# A minibinder against Brachyspira HPr

The starting design is a 90-residue helical minibinder that rests its first two helices on a mostly helical face of HPr, the phosphocarrier protein of the Brachyspira phosphotransferase system.

Target sequence: MESFKYIINNTNNIHARPLSELAKIAKDSECDVTIIKDNTSKDIKKIIGIMQLGLKVGDEVIINIKGENKLKENEAKKNILNFFKTNF

Starting design: SEEEAEDELAIDLMADDLVEMAQEGVDQAAFKEALKPVLREAKAKGAAIDEFDEIFNAFTRAAGLGGLKRARRIVRKAIELMLKDARRNQ

Structure prediction before any mutation:
């Protein structure tokens, strides 16, 4: 399992279109990816659930990535972290 | 267009989420809360809440008859209309 923490810098892209791109990245990774805020865990592919988290600038989230092997987990971590840095 | 293709993906994923919530047994209040972020994005007025009650009732009736395909089609169309109205009104 791979994991990273992220502090939200920008909430302008927390809406349907960018979140659907994130969901596609997670789906294509073949990993189970969850986002955790304040002990609430959501599947990152369920974009309505992410919207319901009410993420704000300064919020810390934890992204957990569980896949078949470390190669897939590391690729997923790289791609998802890059998406967060670009959009959040 | 590329912009329309991106909207279609978002619409499909949200419809899938709502169908899954119905299979998990969400009630009307939970369904309405799930749609609030979509409403916020679409900048819909309070009058749309009554329309969502009708959409929820049509959705649950179709799902109760085992017609999950029809139920998905109902909510997908509703989401599509909301997102298209929001984009057009920018």
């Amino acid at each position: 399992m791979e994991s990273f923490k992220y502090i939200i810098n920008n909430t302008n892209n927390i809406h349907a279109r960018p979140l659907s791109e994130l969901a596609k990245i997670a789906k294509d990774s073949e990993c189970d990816v969850t986002i955790i805020k304040d002990n609430t865990s959501k599947d990152i592919k369920k974009i309505i659930g992410i919207m319901q988290l009410g993420l704000k600038v300064g919020d810390e989230v934890i992204i957990n990535i569980k896949g078949e092997n470390k190669l897939k987990e590391n690729e997923a971590k790289k791609n998802i972290l890059n998406f967060f840095k670009t959009n959040f | 267009s590329e912009e329309e293709a991106e909207d279609e993906l978002a619409i499909d994923l949200m419809a899938d989420d709502l169908v899954e919530m119905a299979q998990e047994g969400v009630d009307q209040a939970a369904f309405k809360e799930a749609l609030k972020p979509v409403l916020r994005e679409a900048k819909a007025k309070g009058a749309a809440i009554d329309e969502f009650d009708e959409i929820f009732n049509a959705f649950t009736r179709a799902a109760g008859l085992g017609g999950l395909k029809r139920a998905r089609r109902i909510v997908r169309k509703a989401i599509e209309l909301m997102l298209k109205d929001a984009r057009r009104n920018q």

Helix 1 makes most of the contact. At one end, binder E3 and D7 form salt bridges with target R17, and at the other, binder E20 pairs with target K46. In between, binder L9, A10, L13, M14 and L18 cover target A16, S20, K24, I47 and I48, while binder D17 hydrogen-bonds to the target backbone. From helix 2, binder P37 touches target M51, and binder E41 lies against target H15 and A16.

All structures and binding effects described here come from computation, not experiment. Each variant is built on the reference, meaning the best design so far, and compared with it.

Variant 1. Summary for P37V: a predicted improvement. In helix 2, the binder's proline touches only target M51, whereas valine also reaches I48 and Q52. In this background the wider contact from a still compact side chain may help, as may removing a proline from a helix. The swap is kept, and this variant becomes the reference.

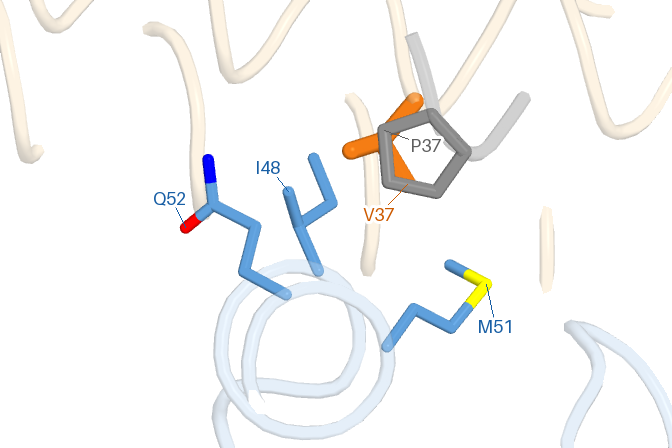
P37V beside target I48, M51 and Q52, with the old side chain in gray, the new one in orange and target residues in blue. Only one of the repeated predictions is pictured each time, with dashes for its possible hydrogen bonds; the discussion ignores those that don't recur across predictions.

Variant 2. If the binder is given A34I, it will likely bind the target far worse. Binder A34, in helix 2, only grazes target I48 and Q52, and with isoleucine there the complex cannot be modelled reliably. The gap beside the alanine is probably too narrow for a larger, branched side chain. A34 stays.

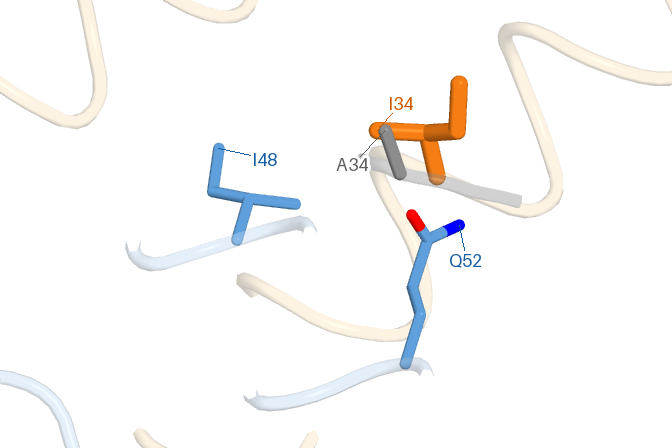
A34I beside target I48 and Q52.

Variant 3. For this binder, A44R/D85A is predicted to be about binding-neutral. Position 44 in helix 2 and position 85 in helix 4 make no lasting contact with the target before or after the swaps, which probably explains why the changes in charge matter so little. Neither swap is kept.

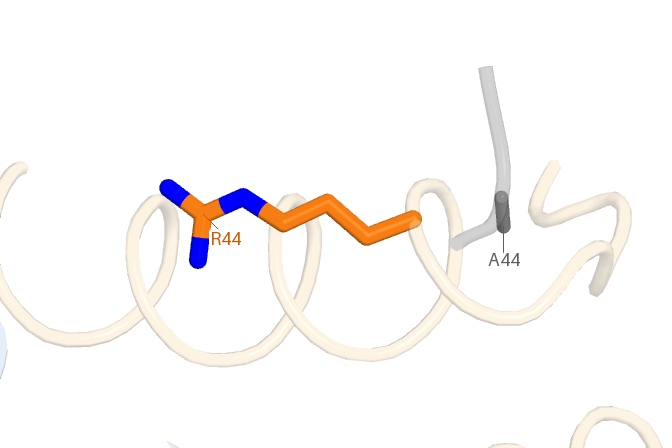
A44R, with the old binder laid onto the new pose and no target residue near enough to draw.

Variant 4. Summary for L13A/V37I/V38L: a large predicted setback. In the reference, binder L13 lies against target S20 and I47, and binder V37 and V38 both meet target I48. The variant has no dependable placement on the target. Lost hydrophobic surface on helix 1 or crowding from helix 2 could be responsible, but the swaps cannot be judged separately. All are dropped.

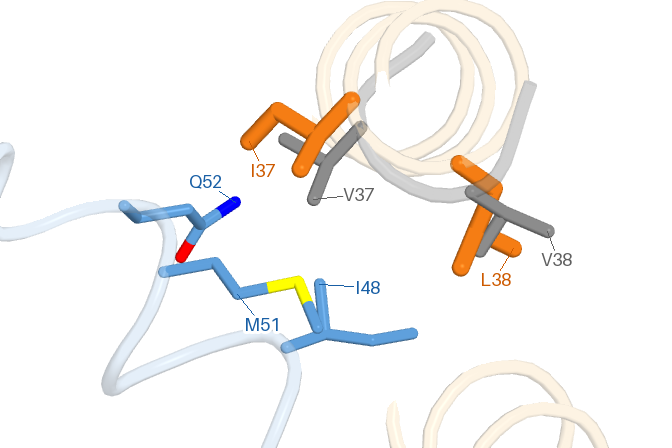
V37I and V38L beside target I48, M51 and Q52.

Variant 5. Given A10Y/V37W, the binder is expected to bind the target far worse. Binder A10 in helix 1 sits on target A16, and binder V37 fits against target I48, M51 and Q52. With large aromatic rings at both positions, no convincing complex emerges. Either ring might hold the helices off the target, and the reference is unchanged.

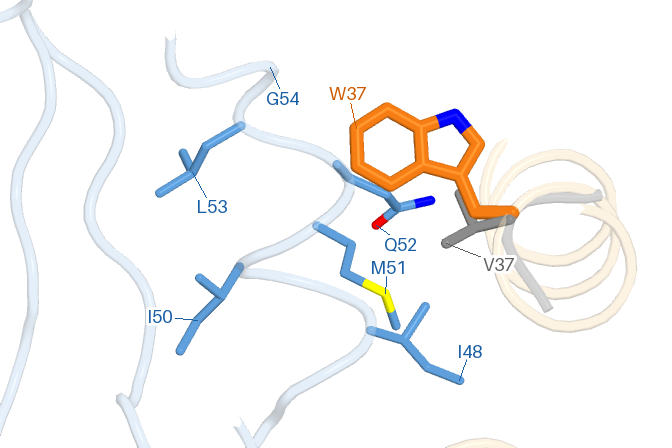
V37W laid onto the earlier pose, with target I48, I50, M51, Q52, L53 and G54.

Variant 6. For this binder, V38M is predicted to hinder binding severely. Binder V38 in helix 2 rests against target I48, and methionine in its place is enough to leave the binding mode uncertain. Both residues are hydrophobic, so the likely problem is shape, with a long, flexible chain replacing a short, branched one. V38 stays.

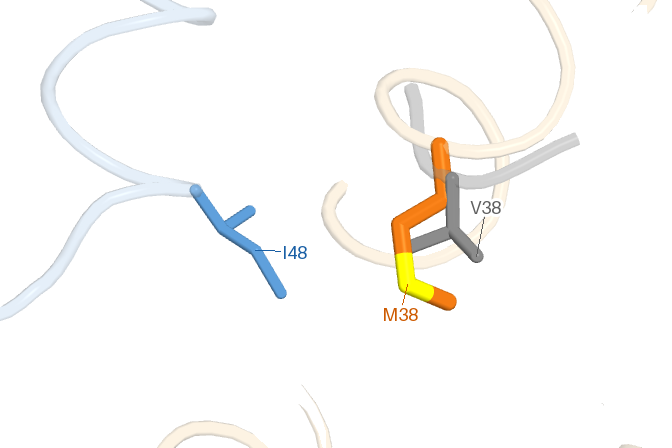
V38M beside target I48.

Variant 7. Summary for D17I/V37Y: a large computed setback. Binder D17 leans on target K46 and I48 and hydrogen-bonds to the backbone of I47 and I48. An isoleucine side chain cannot make those bonds, and tyrosine adds considerable bulk at binder position 37. Either could explain why the variant finds no clear seat on the target. Neither is kept.

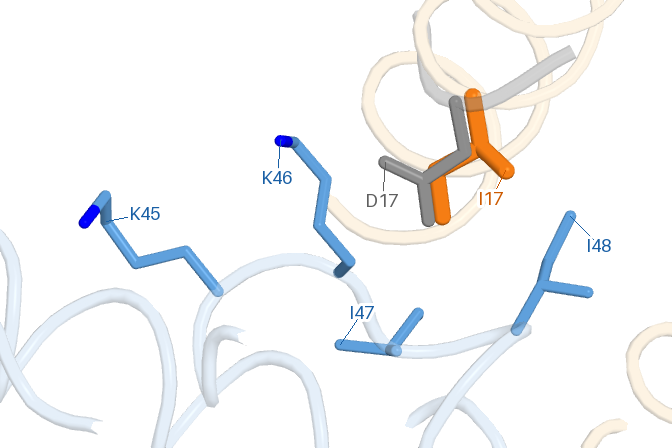
D17I laid onto the earlier pose, with target K45, K46, I47 and I48.

Variant 8. If the binder is given V37Q, it is expected to bind the target worse. Valine's fit against target I48, M51 and Q52 gives way to an uncertain complex. Glutamine is longer and brings a polar amide, which may be hard to accommodate against this largely hydrophobic patch. V37 stays.

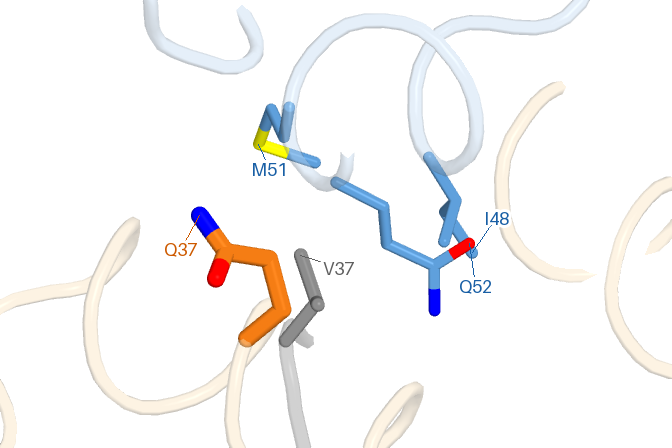
V37Q beside target I48, M51 and Q52.

Variant 9. For this binder, D17E/V37P/A44E is computed to be roughly binding-neutral. Binder E17 keeps the aspartate's contacts and adds a hydrogen bond to the backbone of target G49. Proline at 37 again touches only target M51, position 44 stays out of contact, and a backbone hydrogen bond appears between binder E33 and target Q52. Gains and losses may cancel, and the reference stands.

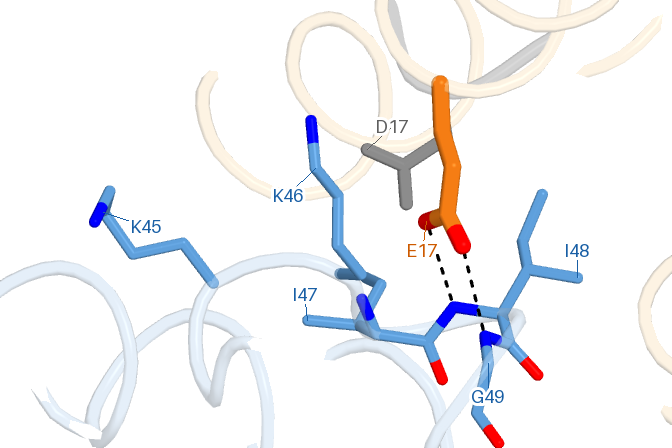
D17E beside target K45, K46, I47, I48 and G49.

Variant 10. Summary for E41D: a large predicted improvement. Like the glutamate, binder D41 in helix 2 lies against target H15 and A16 and hydrogen-bonds to the A16 backbone, but it also meets target M51. In this background, the shorter side chain may allow a snugger fit while keeping the carboxylate in place. The new reference carries P37V/E41D.

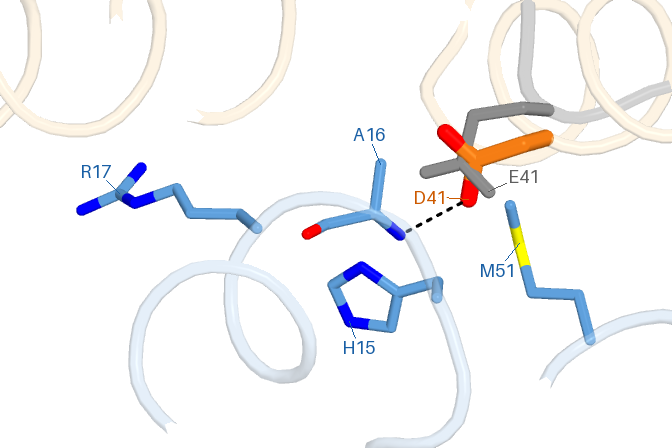
E41D beside target H15, A16, R17 and M51.

Variant 11. With M14E, the binder is predicted to bind the target far worse. Binder M14 reaches from helix 1 to target A16, I47 and I48, all nonpolar. With glutamate, the binder can no longer be placed with confidence, probably because burying a negative charge among these residues is costly. M14 stays.

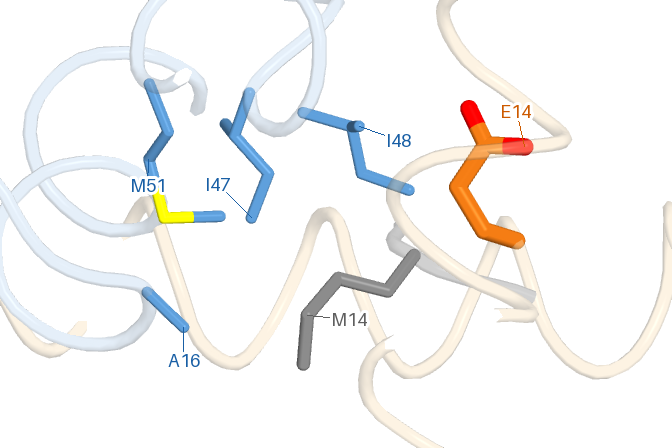
M14E laid onto the earlier pose, with target A16, I47, I48 and M51.

Variant 12. For this binder, L9Y is predicted to hinder binding greatly. Tyrosine at this helix 1 position lies on target S20 and K24 just as leucine does, while binder D41 loses its packing against target A16. The ring may shift how the binder sits, but so small a change in contacts hardly explains the size of the drop. The reference is unchanged.

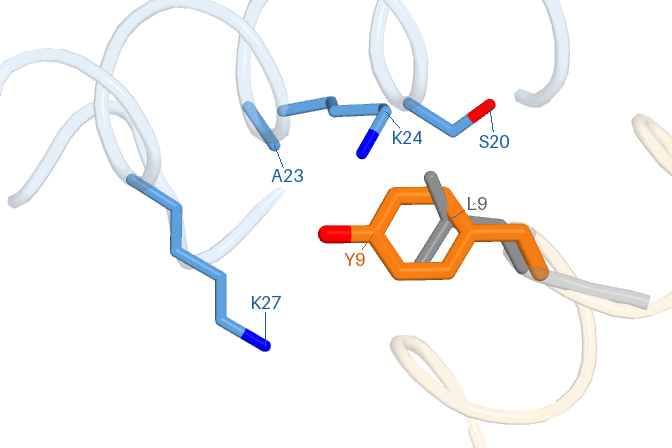
L9Y beside target S20, A23, K24 and K27.

Variant 13. Summary for L9Y/E80K/L83Y: a predicted improvement. Binder Y9 again covers target S20 and K24. In helix 4, position 80 remains out of contact, but Y83 reaches target A16, which the leucine does not. Since L9Y alone fares badly, one or both helix 4 swaps make the difference, with the new contact a plausible but unproven cause. All three enter the reference.

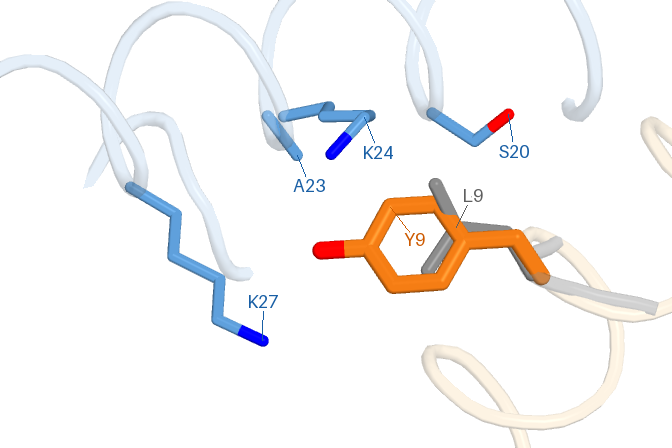
L9Y with target S20, A23, K24 and K27.

Variant 14. If the binder is given V37S, it is expected to bind the target about as well as before. Serine only brushes target I48, M51 and Q52, where valine sits firmly. That packing thus seems dispensable in the current reference, and being compact may matter more here than being hydrophobic. V37 is retained.

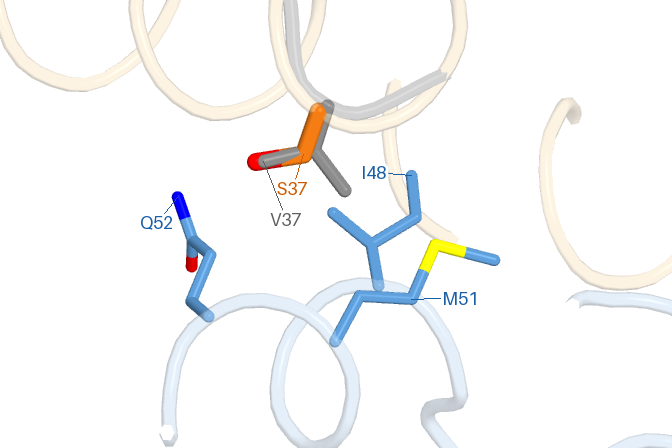
V37S beside target I48, M51 and Q52.

Variant 15. For this binder, D17E/A48S is predicted to help binding. The longer acid at binder position 17 hydrogen-bonds to the backbone of target G49 as well as I47 and I48, and binder Y9 gains contact with target A23. Binder position 48, in a loop, has no stable contact as either residue. E17 is the likelier contributor, though no variant tests it alone. Both swaps join the reference.

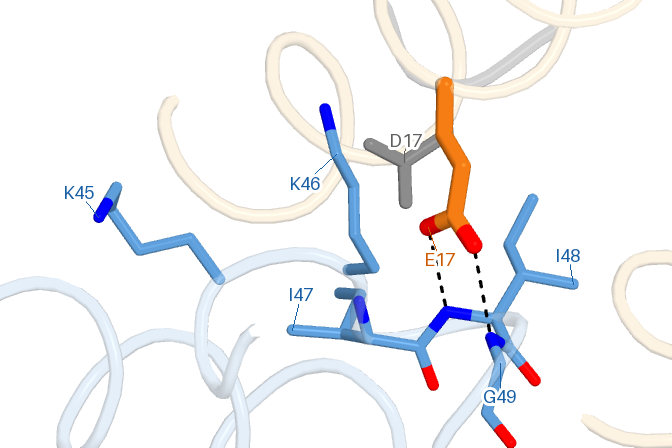
D17E with target K45, K46, I47, I48 and G49.

Variant 16. Summary for E17W/D41L: a large predicted setback. Binder E17 bonds to the target backbone from I47 to G49, and binder D41 now bonds to target H15 as well as the A16 backbone. Neither new side chain can accept such hydrogen bonds, and no reliable complex is found. Losing these polar anchors is a likely cause, though the share of each is unknown. Both acids stay.

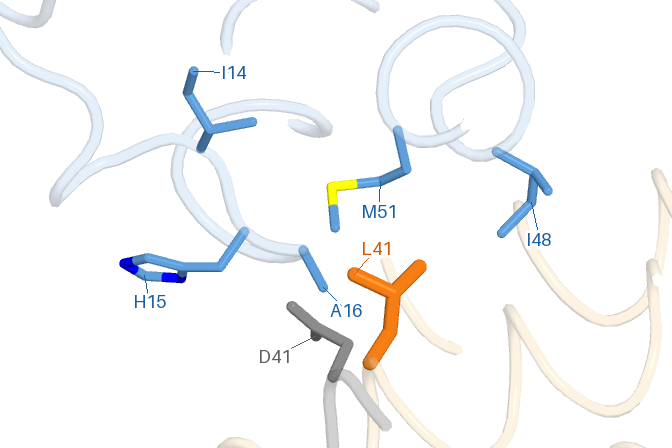
D41L beside target I14, H15, A16, I48 and M51.

Variant 17. Given M14Q/D41E/I74V, the binder is predicted to bind the target much the same. Binder Q14 keeps target I47 and I48 but loses A16. Binder E41 packs against target A16 but lacks the hydrogen bond to H15, and binder position 74 in helix 4 stays out of contact. Elsewhere, binder Y83 leaves target A16, and target R17 gains a salt bridge from binder E3 but also a nearby like charge, binder K45. These changes may offset one another, and uncharged glutamine seems easier to house at 14 than glutamate. None of the swaps is kept.

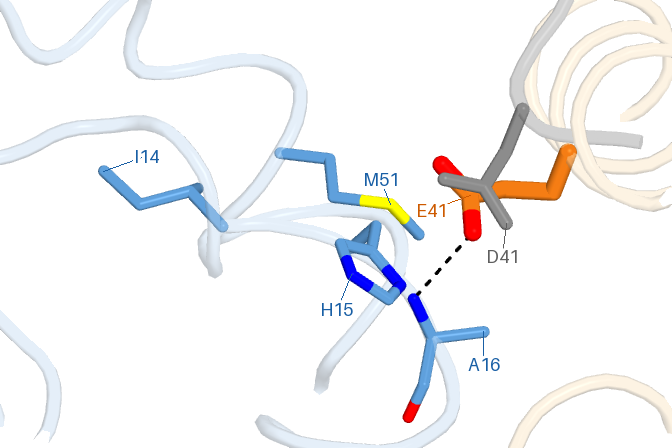
D41E beside target I14, H15, A16 and M51.

Variant 18. For this binder, D41S is predicted to hinder binding. Serine only skims target A16, giving up the aspartate's hydrogen bonds and its packing against target H15 and M51. Again binder Y83 leaves target A16, while binder E3 and K45 draw near target R17. Serine is probably too short to anchor helix 2 here, and D41 stays.

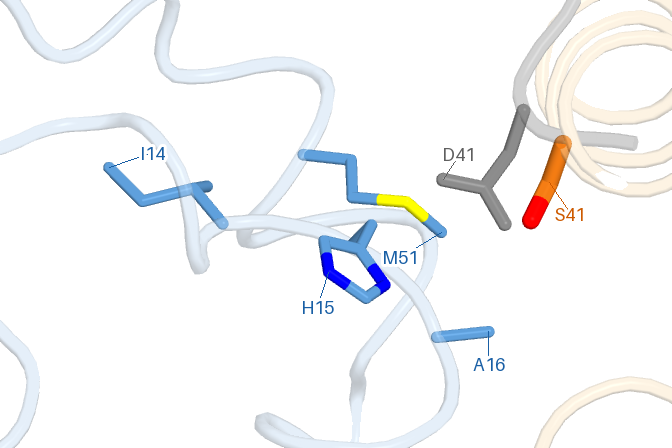
D41S beside target I14, H15, A16 and M51.

The best design overall is variant 15, which carries L9Y/D17E/P37V/E41D/A48S/E80K/L83Y. It is predicted to bind far better than the starting design, and its interface is modelled with confidence.

Final design: SEEEAEDEYAIDLMADELVEMAQEGVDQAAFKEALKVVLRDAKAKGASIDEFDEIFNAFTRAAGLGGLKRARRIVRKAIKLMYKDARRNQ

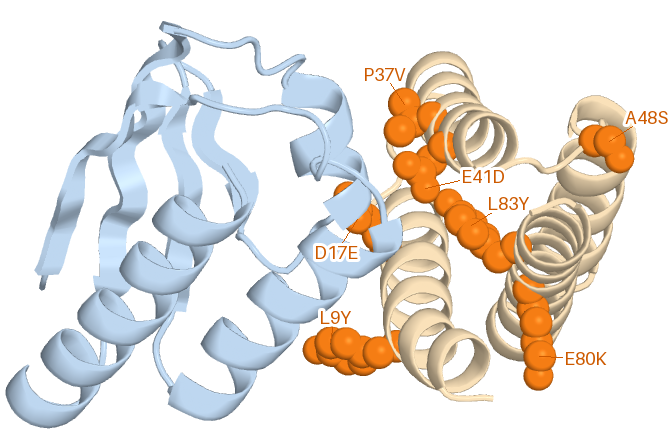
The whole final complex, with the target in pale blue, the binder in pale orange and side chains that differ from the start as orange spheres.

Against this target, the predictions favor a close-fitting hydrophobic center flanked by acids that bond to the target backbone. Binder A10, L13, M14, L18, V37 and V38 cover target A16, I47, I48 and M51. At binder position 41, aspartate is the best-supported choice for meeting target H15 and the A16 backbone. At binder position 17, either acid engages the backbone of target I47 and I48, and glutamate extends to G49. Around the rim, binder E6 and D7 pair with target R17, and binder E20 with target K46, although no variant tests these pairs. Tyrosine at binder position 9 is favored only in the company of E80K/L83Y.

The predictions also favor compact side chains where helix 2 faces target I48: alanine at binder position 34, valine or serine at 37, and valine at 38. They argue against adding bulk there, placing a negative charge at position 14, or giving up the carboxylates at 17 and 41.